# Substitutions in an antibody Fv against corrinoid adenosyltransferase

Target, corrinoid adenosyltransferase from the Microgenomates group: MSIYTKTGDKGMTSIFGGKRVPKSAIQIEAIGAVDEASSFLGFALGAEVDKTTRKRLSDIQHDLYQLMGYLAGVKLQDKELMARVSFLEKEIDCMEKALPKLTRFILPQGSEASVRLHLARVAVRRAERQVVHFLKNSQEKLAGSATILQYLNRLSDYLFVLARTFNRGEKIT

Starting Fv, numbered sequentially along each chain: VH: EVQLVESGGGLVQPGKSLKLSCEASGFIISLYHMHWVRQAPGRGLESVAYIIKRTGGTKYADAVKGRFTVSRDNAKNLLFLQMNILKSEDTAMYYCARGEEFFQYWGQGTMVTVSS VL: DIQMTQSPSSLPASLGDRVTINCQASQDTNADFNWYQQKPGKAPKLLIYYDNILLDGVPSRFSGSGSGRDSSFTISSLESEDIGSYYCQQFYRGTVTFGPGTKLEIK

In silico complex, binder last:
Amino acid sequence: MSIYTKTGDKGMTSIFGGKRVPKSAIQIEAIGAVDEASSFLGFALGAEVDKTTRKRLSDIQHDLYQLMGYLAGVKLQDKELMARVSFLEKEIDCMEKALPKLTRFILPQGSEASVRLHLARVAVRRAERQVVHFLKNSQEKLAGSATILQYLNRLSDYLFVLARTFNRGEKIT
Amino acid sequence: EVQLVESGGGLVQPGKSLKLSCEASGFIISLYHMHWVRQAPGRGLESVAYIIKRTGGTKYADAVKGRFTVSRDNAKNLLFLQMNILKSEDTAMYYCARGEEFFQYWGQGTMVTVSS
Amino acid sequence: DIQMTQSPSSLPASLGDRVTINCQASQDTNADFNWYQQKPGKAPKLLIYYDNILLDGVPSRFSGSGSGRDSSFTISSLESEDIGSYYCQQFYRGTVTFGPGTKLEIK
Repeated sequence: MSIYTKTGDKGMTSIFGGKRVPKSAIQIEAIGAVDEASSFLGFALGAEVDKTTRKRLSDIQHDLYQLMGYLAGVKLQDKELMARVSFLEKEIDCMEKALPKLTRFILPQGSEASVRLHLARVAVRRAERQVVHFLKNSQEKLAGSATILQYLNRLSDYLFVLARTFNRGEKIT
Repeated sequence: EVQLVESGGGLVQPGKSLKLSCEASGFIISLYHMHWVRQAPGRGLESVAYIIKRTGGTKYADAVKGRFTVSRDNAKNLLFLQMNILKSEDTAMYYCARGEEFFQYWGQGTMVTVSS
Repeated sequence: DIQMTQSPSSLPASLGDRVTINCQASQDTNADFNWYQQKPGKAPKLLIYYDNILLDGVPSRFSGSGSGRDSSFTISSLESEDIGSYYCQQFYRGTVTFGPGTKLEIK
């Protein structure tokens, strides 16, 4: 029987062996997770995708570069980031109108482009969790933190729906 | 910029029905989890029902299962709560809220009074 | 399903006091605690999410913590505008649960 406490160390620093991790290490991990998500978008760009999709994925990589700067201490304009959230929302809405409605889970399988976009999607989801972990351990309040999380959340939705547009034979579970 | 405005509350007799609406602006309603939360006079907050972003799956508190239905009209950016077989214990201020794990945006509420 | 408790249920305090409100879930959910302020006749207002992250525009005198089944909410120096009711909340396995509330009053 374990004697360990039922600590609600829910994203607190104690997840690293019961010792508090230095702020710079947690900050570096969050920036690295966003950078990894951007690298997976680059991997998706290596697949056969149309010119419009290439432009949008590149614009998203630019967004992620700016987010890395914000996480490193650069002051970011909240209104500019909200405009990017609105853009992602409009794109999701547009694409979903042209897709069959989902009433069940789908497996992340399909064309090369679809699979690579799903890898980018899960990397974005991991980045979101790492950013939450960083924010929970930050001594300074970061303006726009809710907007950063909203952006990452919408981006994962965007990549899911985009991956569907490259996969005609979706495998339903 | 994000706004939620509830309407449709009022005085109704027990056993009757009422339909609440929530008009969303500043965001696309289908891309967010949407909740109905109520508060009886002098009481605390109680989650009533919610609808899941994109897929539209729903969940209800036990006290309202089978009587209430949450739905949305994505084209009009509206959330609804159809309340059937109303009981006196359903008397409350009803709030529309946006969120999944926490609720940053709330409407002003619409009052529902169920009384003979 | 989980239940939430808050203590105290009513809290008279003086301006400038350090105020602490505690919240406990009936079981260890590994879920974060969120905190809301509600002024009479108004909708709830989110102050703190994910245990300790302040929403933009929330004064720095507010803070929160979460560990295991427990969360605490602190106002470092009470101001007259802080009067109202305070609710903790969790989301666990698809269920939203609010604490019963703490009424904060100036004595």

All structures and binding outcomes here are predicted from models of the complex, not measured.

## Round 1: VH Ser30Arg, VH Thr55Ser, VL Leu54Trp

Together, these substitutions are predicted to be helpful, and all are carried forward. VH Ser30 had no steady contact, whereas arginine forms salt bridges with the target's acidic Asp93 and Glu96. VL Trp54 lies against target Lys141 as leucine did, VH position 55 remains uninvolved, and VL Tyr49 now reaches target Leu149. The salt bridges are a plausible cause, though untested alone.

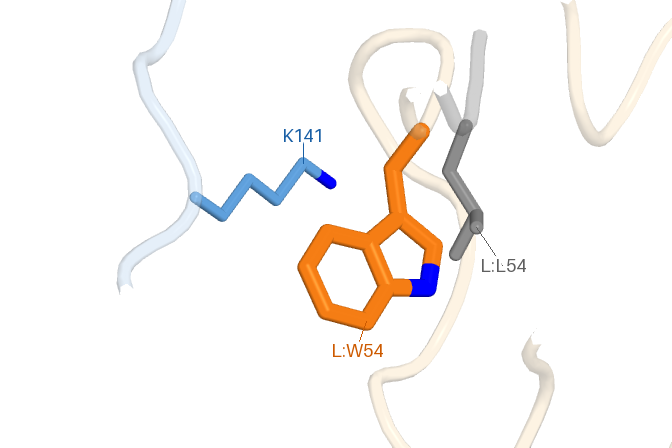
VL Leu54Trp beside target Lys141, with the old side chain gray, the new one orange and target residues blue. These views use one predicted model apiece and draw its polar contacts as dashes; some don't hold up in repeat predictions, and the text doesn't count them.

## Round 2: VL Ile53Tyr

With VL Ile53Tyr, predicted affinity is far lower. Isoleucine in this CDR-L2 position rests against target Leu135 and Lys136, while the variant cannot be placed reliably. The larger aromatic ring probably does not fit.

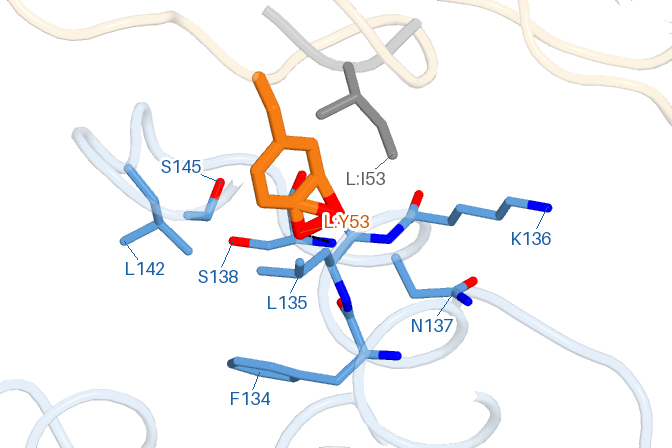
VL Ile53Tyr with target Leu135, Lys136 and their neighbors.

## Round 3: VH Ile28Lys, VH Arg98Gln, VL Asn52Asp

This trio is predicted to be very harmful, and no dependable complex emerges. VH Ile28 had nestled against target Glu89, Lys90 and Asp93, VH Arg98 grazed target Gln150, and VL Asn52 hydrogen-bonded to the backbone of target Lys136. Losing the hydrophobic isoleucine or asparagine's hydrogen-bond donor could each matter.

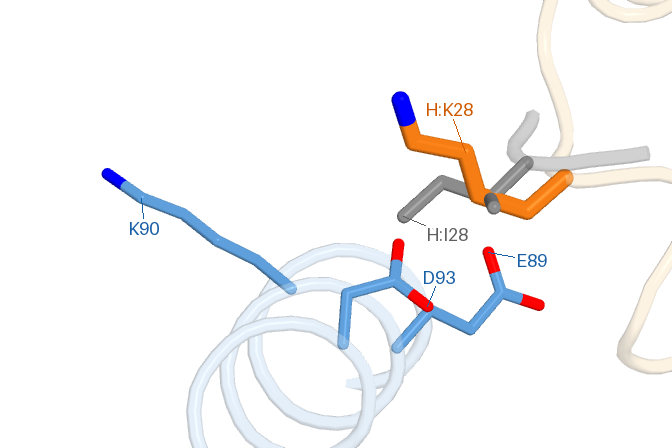
VH Ile28Lys with target Glu89, Lys90 and Asp93.

## Round 4: VL Asp32Gly, Tyr49Val, Tyr50Val

Predicted affinity is much lower with these substitutions, and the binding mode is uncertain. VL Asp32 had paired with target Lys136, VL Tyr49 contacted target Ser145 and Leu149, and VL Tyr50 covered target Val132. Glycine has no charge and valine little reach, so the losses may add up.

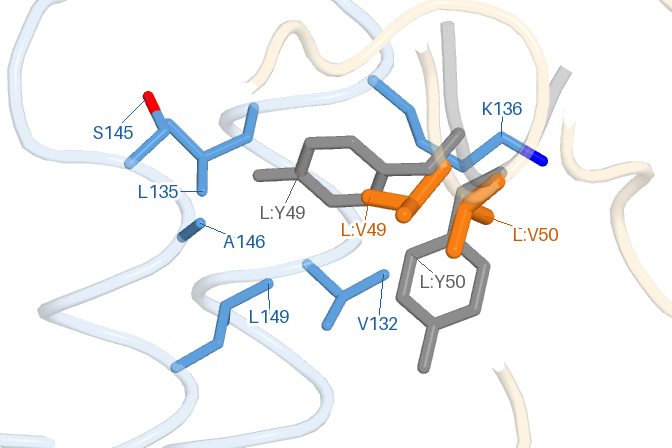
VL Tyr49Val and Tyr50Val near target Val132, Ser145 and Leu149.

## Round 5: VH Leu31Ile

VH Leu31Ile is predicted to be helpful and joins the best design so far. Leucine in this CDR-H1 position touched target Glu89 and made a backbone hydrogen bond to target Arg154. Isoleucine instead packs against target Ile92, Asp93 and Arg154. Both are hydrophobic and equal in size, so branching nearer the backbone seems to fit better.

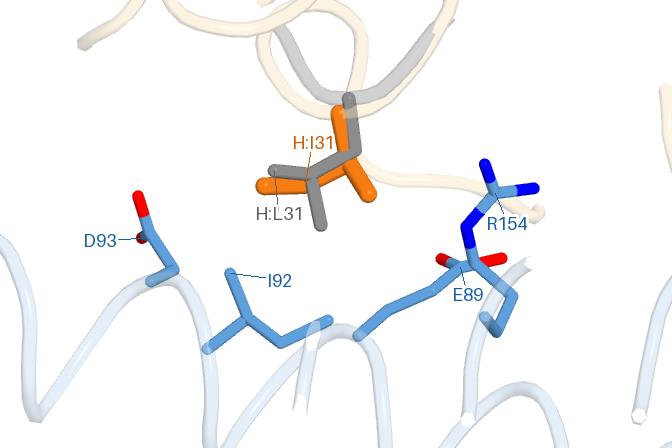
VH Leu31Ile among target Glu89, Ile92, Asp93 and Arg154.

## Round 6: VH Ile31Lys, VH Gln104Phe, VL Tyr50Ile

The combination is predicted to be strongly harmful and yields no trustworthy pose. VH Lys31 would bring positive charge to a hydrophobic contact beside target Arg154, and VL Ile50 removes the ring from target Val132. VH Gln104 only brushed target Ala146. Their separate effects are unknown.

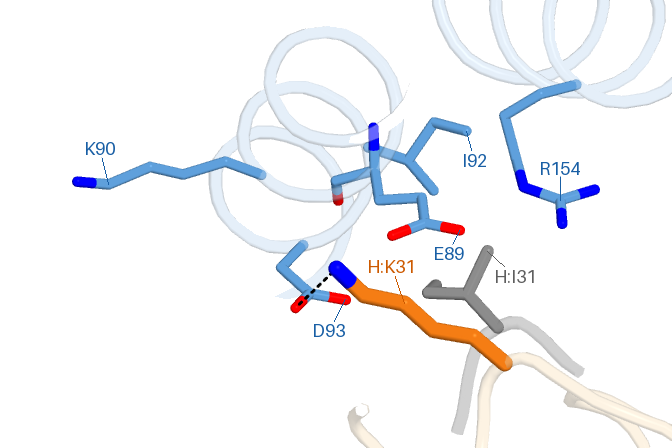
VH Ile31Lys near target Ile92, Asp93 and Arg154.

## Round 7: VH Ile31Leu, VH Glu100Asp, VL Trp54Leu

Here predicted affinity is lower. VH Leu31 touches target Glu89 and Ile92 but gives up isoleucine's packing against Asp93 and Arg154, consistent with round 5. VL Leu54 still meets target Lys141, although VL Tyr49 loses target Leu149. Neither acid at VH position 100 makes steady contact.

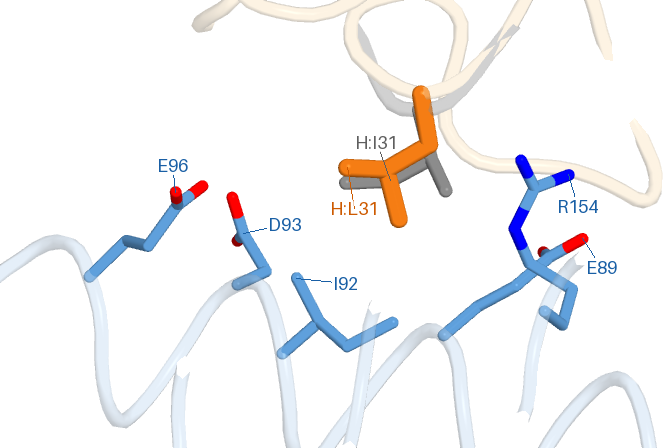
VH Ile31Leu near target Glu89, Ile92, Asp93 and Arg154.

## Round 8: VH Ile28Thr, VH Ile31Leu, VL Trp54Leu

These substitutions are predicted to be very harmful. The leucines pack much as in round 7, but VH Thr28 only skims target Glu89, losing isoleucine's backbone hydrogen bond and broad packing. The steeper decline suggests threonine is too small or polar here.

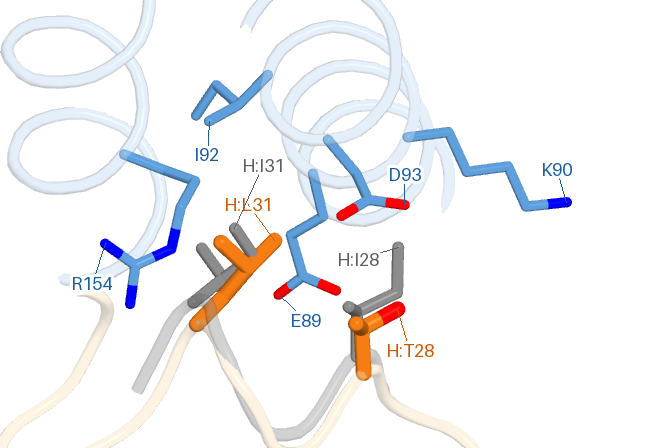
VH Ile28Thr and Ile31Leu near target Glu89, Lys90, Ile92 and Asp93.

## Round 9: VH Arg54Gly

On its own, VH Arg54Gly gives lower predicted affinity. Arginine reached from CDR-H2 to form salt bridges with target Glu96 and Asp157, while glycine makes no lasting contact. VH Ile28 also loses its backbone hydrogen bond. This acidic patch appears to reward a long, positive side chain.

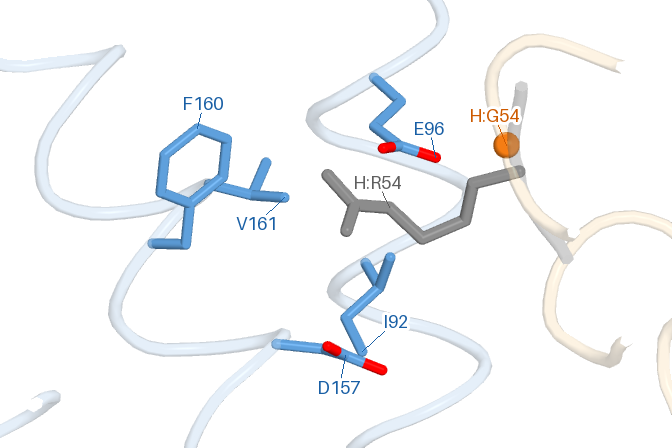
VH Arg54Gly facing target Glu96, Asp157 and Phe160.

## Round 10: VH Ile28Val, VH Arg54Asp, VL Tyr50Asp

Predicted affinity is far lower for this set, with no reliable binding mode. VH Asp54 would likely repel target Glu96 and Asp157, which arginine attracted. Meanwhile, VL Asp50 offers a charge to hydrophobic target Val132, and VH Val28 shortens a well-packed side chain. Any of these could contribute.

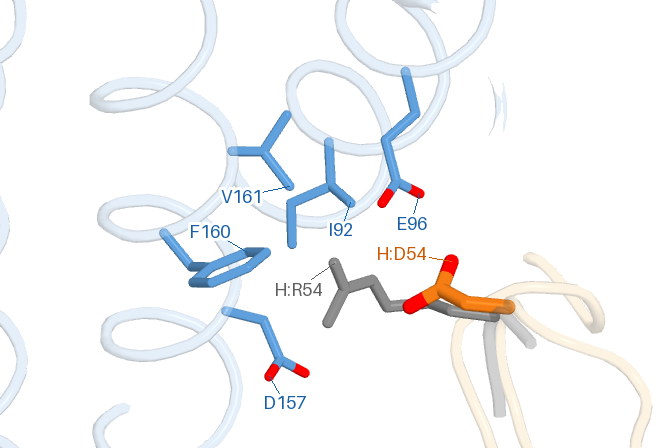
VH Arg54Asp, overlaid on the earlier pose, near target Glu96 and Asp157.

## Round 11: VH Tyr32Asn, VL Phe91Lys, VL Arg93Glu

The three are predicted to be helpful and enter the best design so far. VH Tyr32 hydrogen-bonded to target Glu89 and Gln150 and leaned on Arg154. The smaller asparagine, both a donor and an acceptor, hydrogen-bonds to Glu89 and Arg154, and VH Ile31 now touches Glu89 too. Neither CDR-L3 position contacts the target steadily before or after, so asparagine is the likeliest contributor, though indirect effects remain possible.

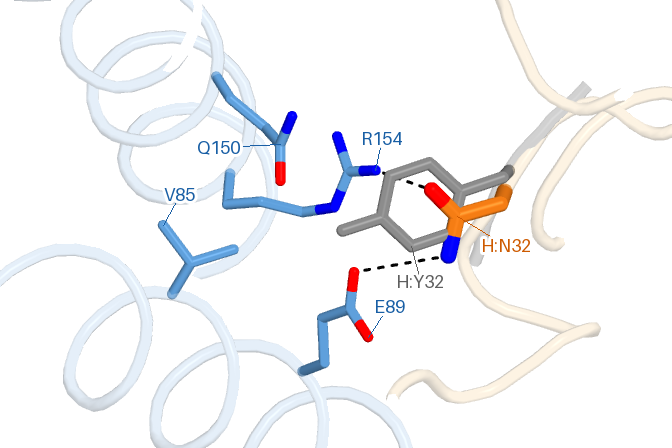
VH Tyr32Asn with target Glu89, Gln150 and Arg154.

## Round 12: VH Phe27Tyr, Asn32Val, Tyr105Arg

This group is predicted to be harmful. VH Val32 cannot make asparagine's side-chain hydrogen bonds and hardly reaches target Arg154, a plausible cause. VH position 27 stays marginal, and VH Arg105 loses tyrosine's faint contact with target Met82 and Gln150. Hydrogen bonds from VH Ile28 and Arg98 also disappear.

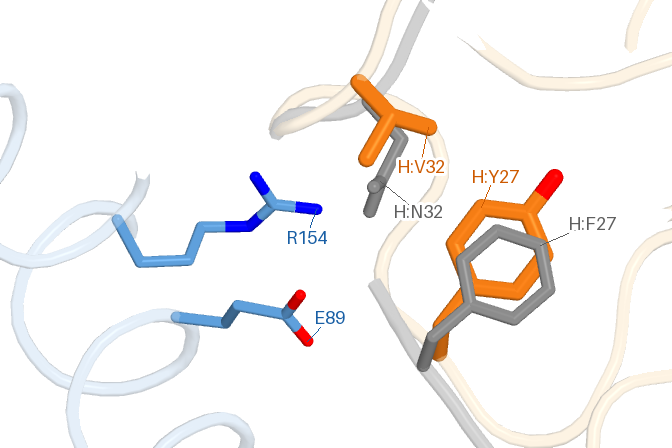
VH Asn32Val and Phe27Tyr near target Glu89 and Arg154.

## Round 13: VH Ile28Asp

VH Ile28Asp alone leaves predicted affinity much lower. Isoleucine's packing and backbone hydrogen bond to target Glu89 vanish, and aspartate sits close to the likewise negative target Asp93. Lost packing and repulsion probably combine.

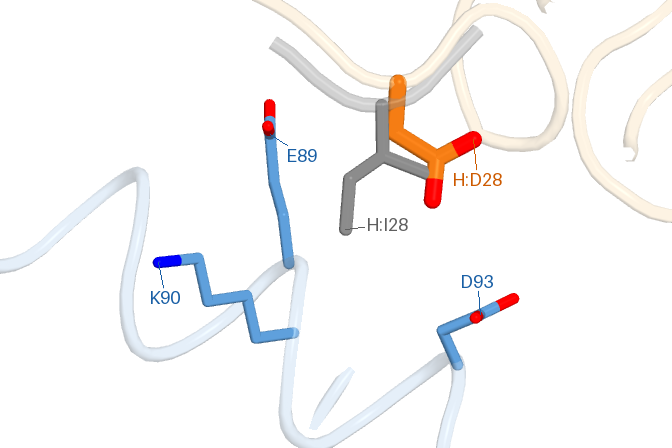
VH Ile28Asp beside target Glu89, Lys90 and Asp93.

## Round 14: VH Ile28Asp, VH Ile31Val, VL Tyr49Lys

These changes are predicted to be severely harmful, and the complex cannot be modeled with confidence. VH Val31 trims the side chain against target Ile92, and VL Lys49 removes a framework tyrosine contacting target Ser145, Ala146 and Leu149. Because VH Asp28 was already very costly, little can be concluded about either.

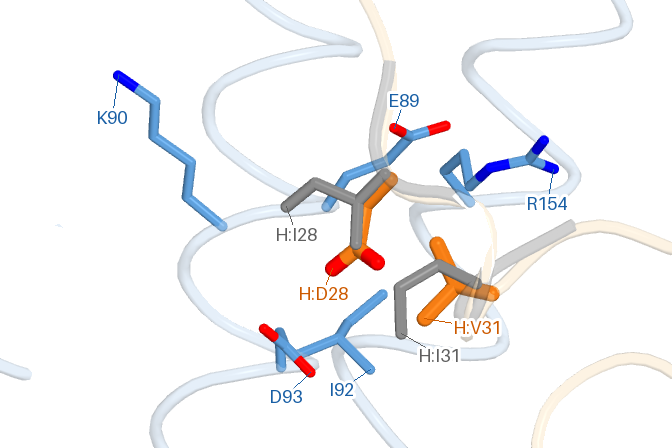
VH Ile28Asp and Ile31Val, overlaid on the earlier pose, near target Glu89, Ile92 and Asp93.

## Round 15: VH Ile31Leu, VH Asn32Tyr, VL Trp54Leu

Restoring these starting residues makes predicted affinity far lower. VH Leu31 loses target Asp93, VH Tyr32 trades the hydrogen bond with target Arg154 for one with Gln150, and VL Leu54 keeps target Lys141. VH Ile28 and Arg98 lose hydrogen bonds as well, suggesting that the surrounding fit suffers.

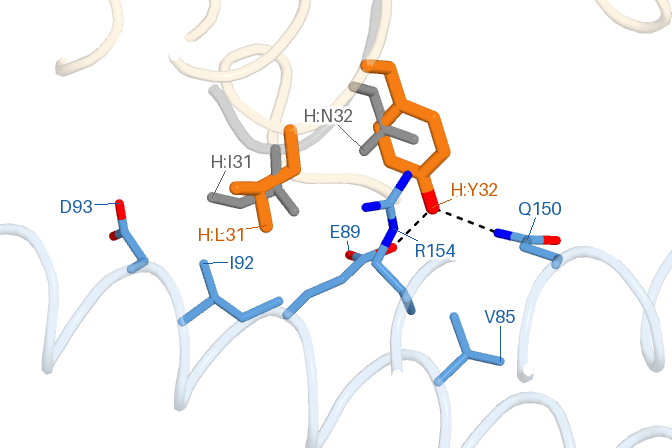
VH Ile31Leu and Asn32Tyr near target Glu89, Ile92, Gln150 and Arg154.

## What the target wants

The best design comes from round 11, with far higher predicted affinity than the start and a confidently modeled interface. It carries VH Ser30Arg, Leu31Ile, Tyr32Asn and Thr55Ser, plus VL Leu54Trp, Phe91Lys and Arg93Glu.

Final sequence: VH: EVQLVESGGGLVQPGKSLKLSCEASGFIIRINHMHWVRQAPGRGLESVAYIIKRSGGTKYADAVKGRFTVSRDNAKNLLFLQMNILKSEDTAMYYCARGEEFFQYWGQGTMVTVSS VL: DIQMTQSPSSLPASLGDRVTINCQASQDTNADFNWYQQKPGKAPKLLIYYDNIWLDGVPSRFSGSGSGRDSSFTISSLESEDIGSYYCQQKYEGTVTFGPGTKLEIK

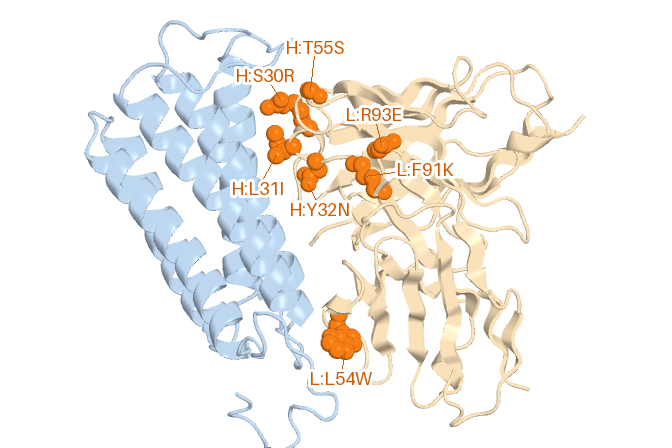
The final complex, with the target pale blue, the Fv pale orange and side chains that differ from the start as orange spheres.

On VH, the predictions favor isoleucines at 28 and 31 against the target helix bearing Glu89, Ile92 and Asp93. They also favor positive side chains at 30, 53 and 54 facing target Asp93, Glu96 and Asp157, and a compact polar asparagine at 32 linking target Glu89 and Arg154. Single substitutions support only Ile28, Ile31 and Arg54 directly.

On VL, the favored design keeps Ile53 against target Leu135, acidic Asp32 and Asp51 around target Lys136, and aromatic Tyr49, Tyr50 and Trp54 against target Leu149, Val132 and Lys141, respectively. Of these, only position 53 was tested alone.

The predictions argue most clearly against an acid at VH 28, removing the side chain at VH 54, and a bulky ring at VL 53. Replacing VL Tyr49 or Tyr50 also looks risky, though that evidence comes only from combined substitutions.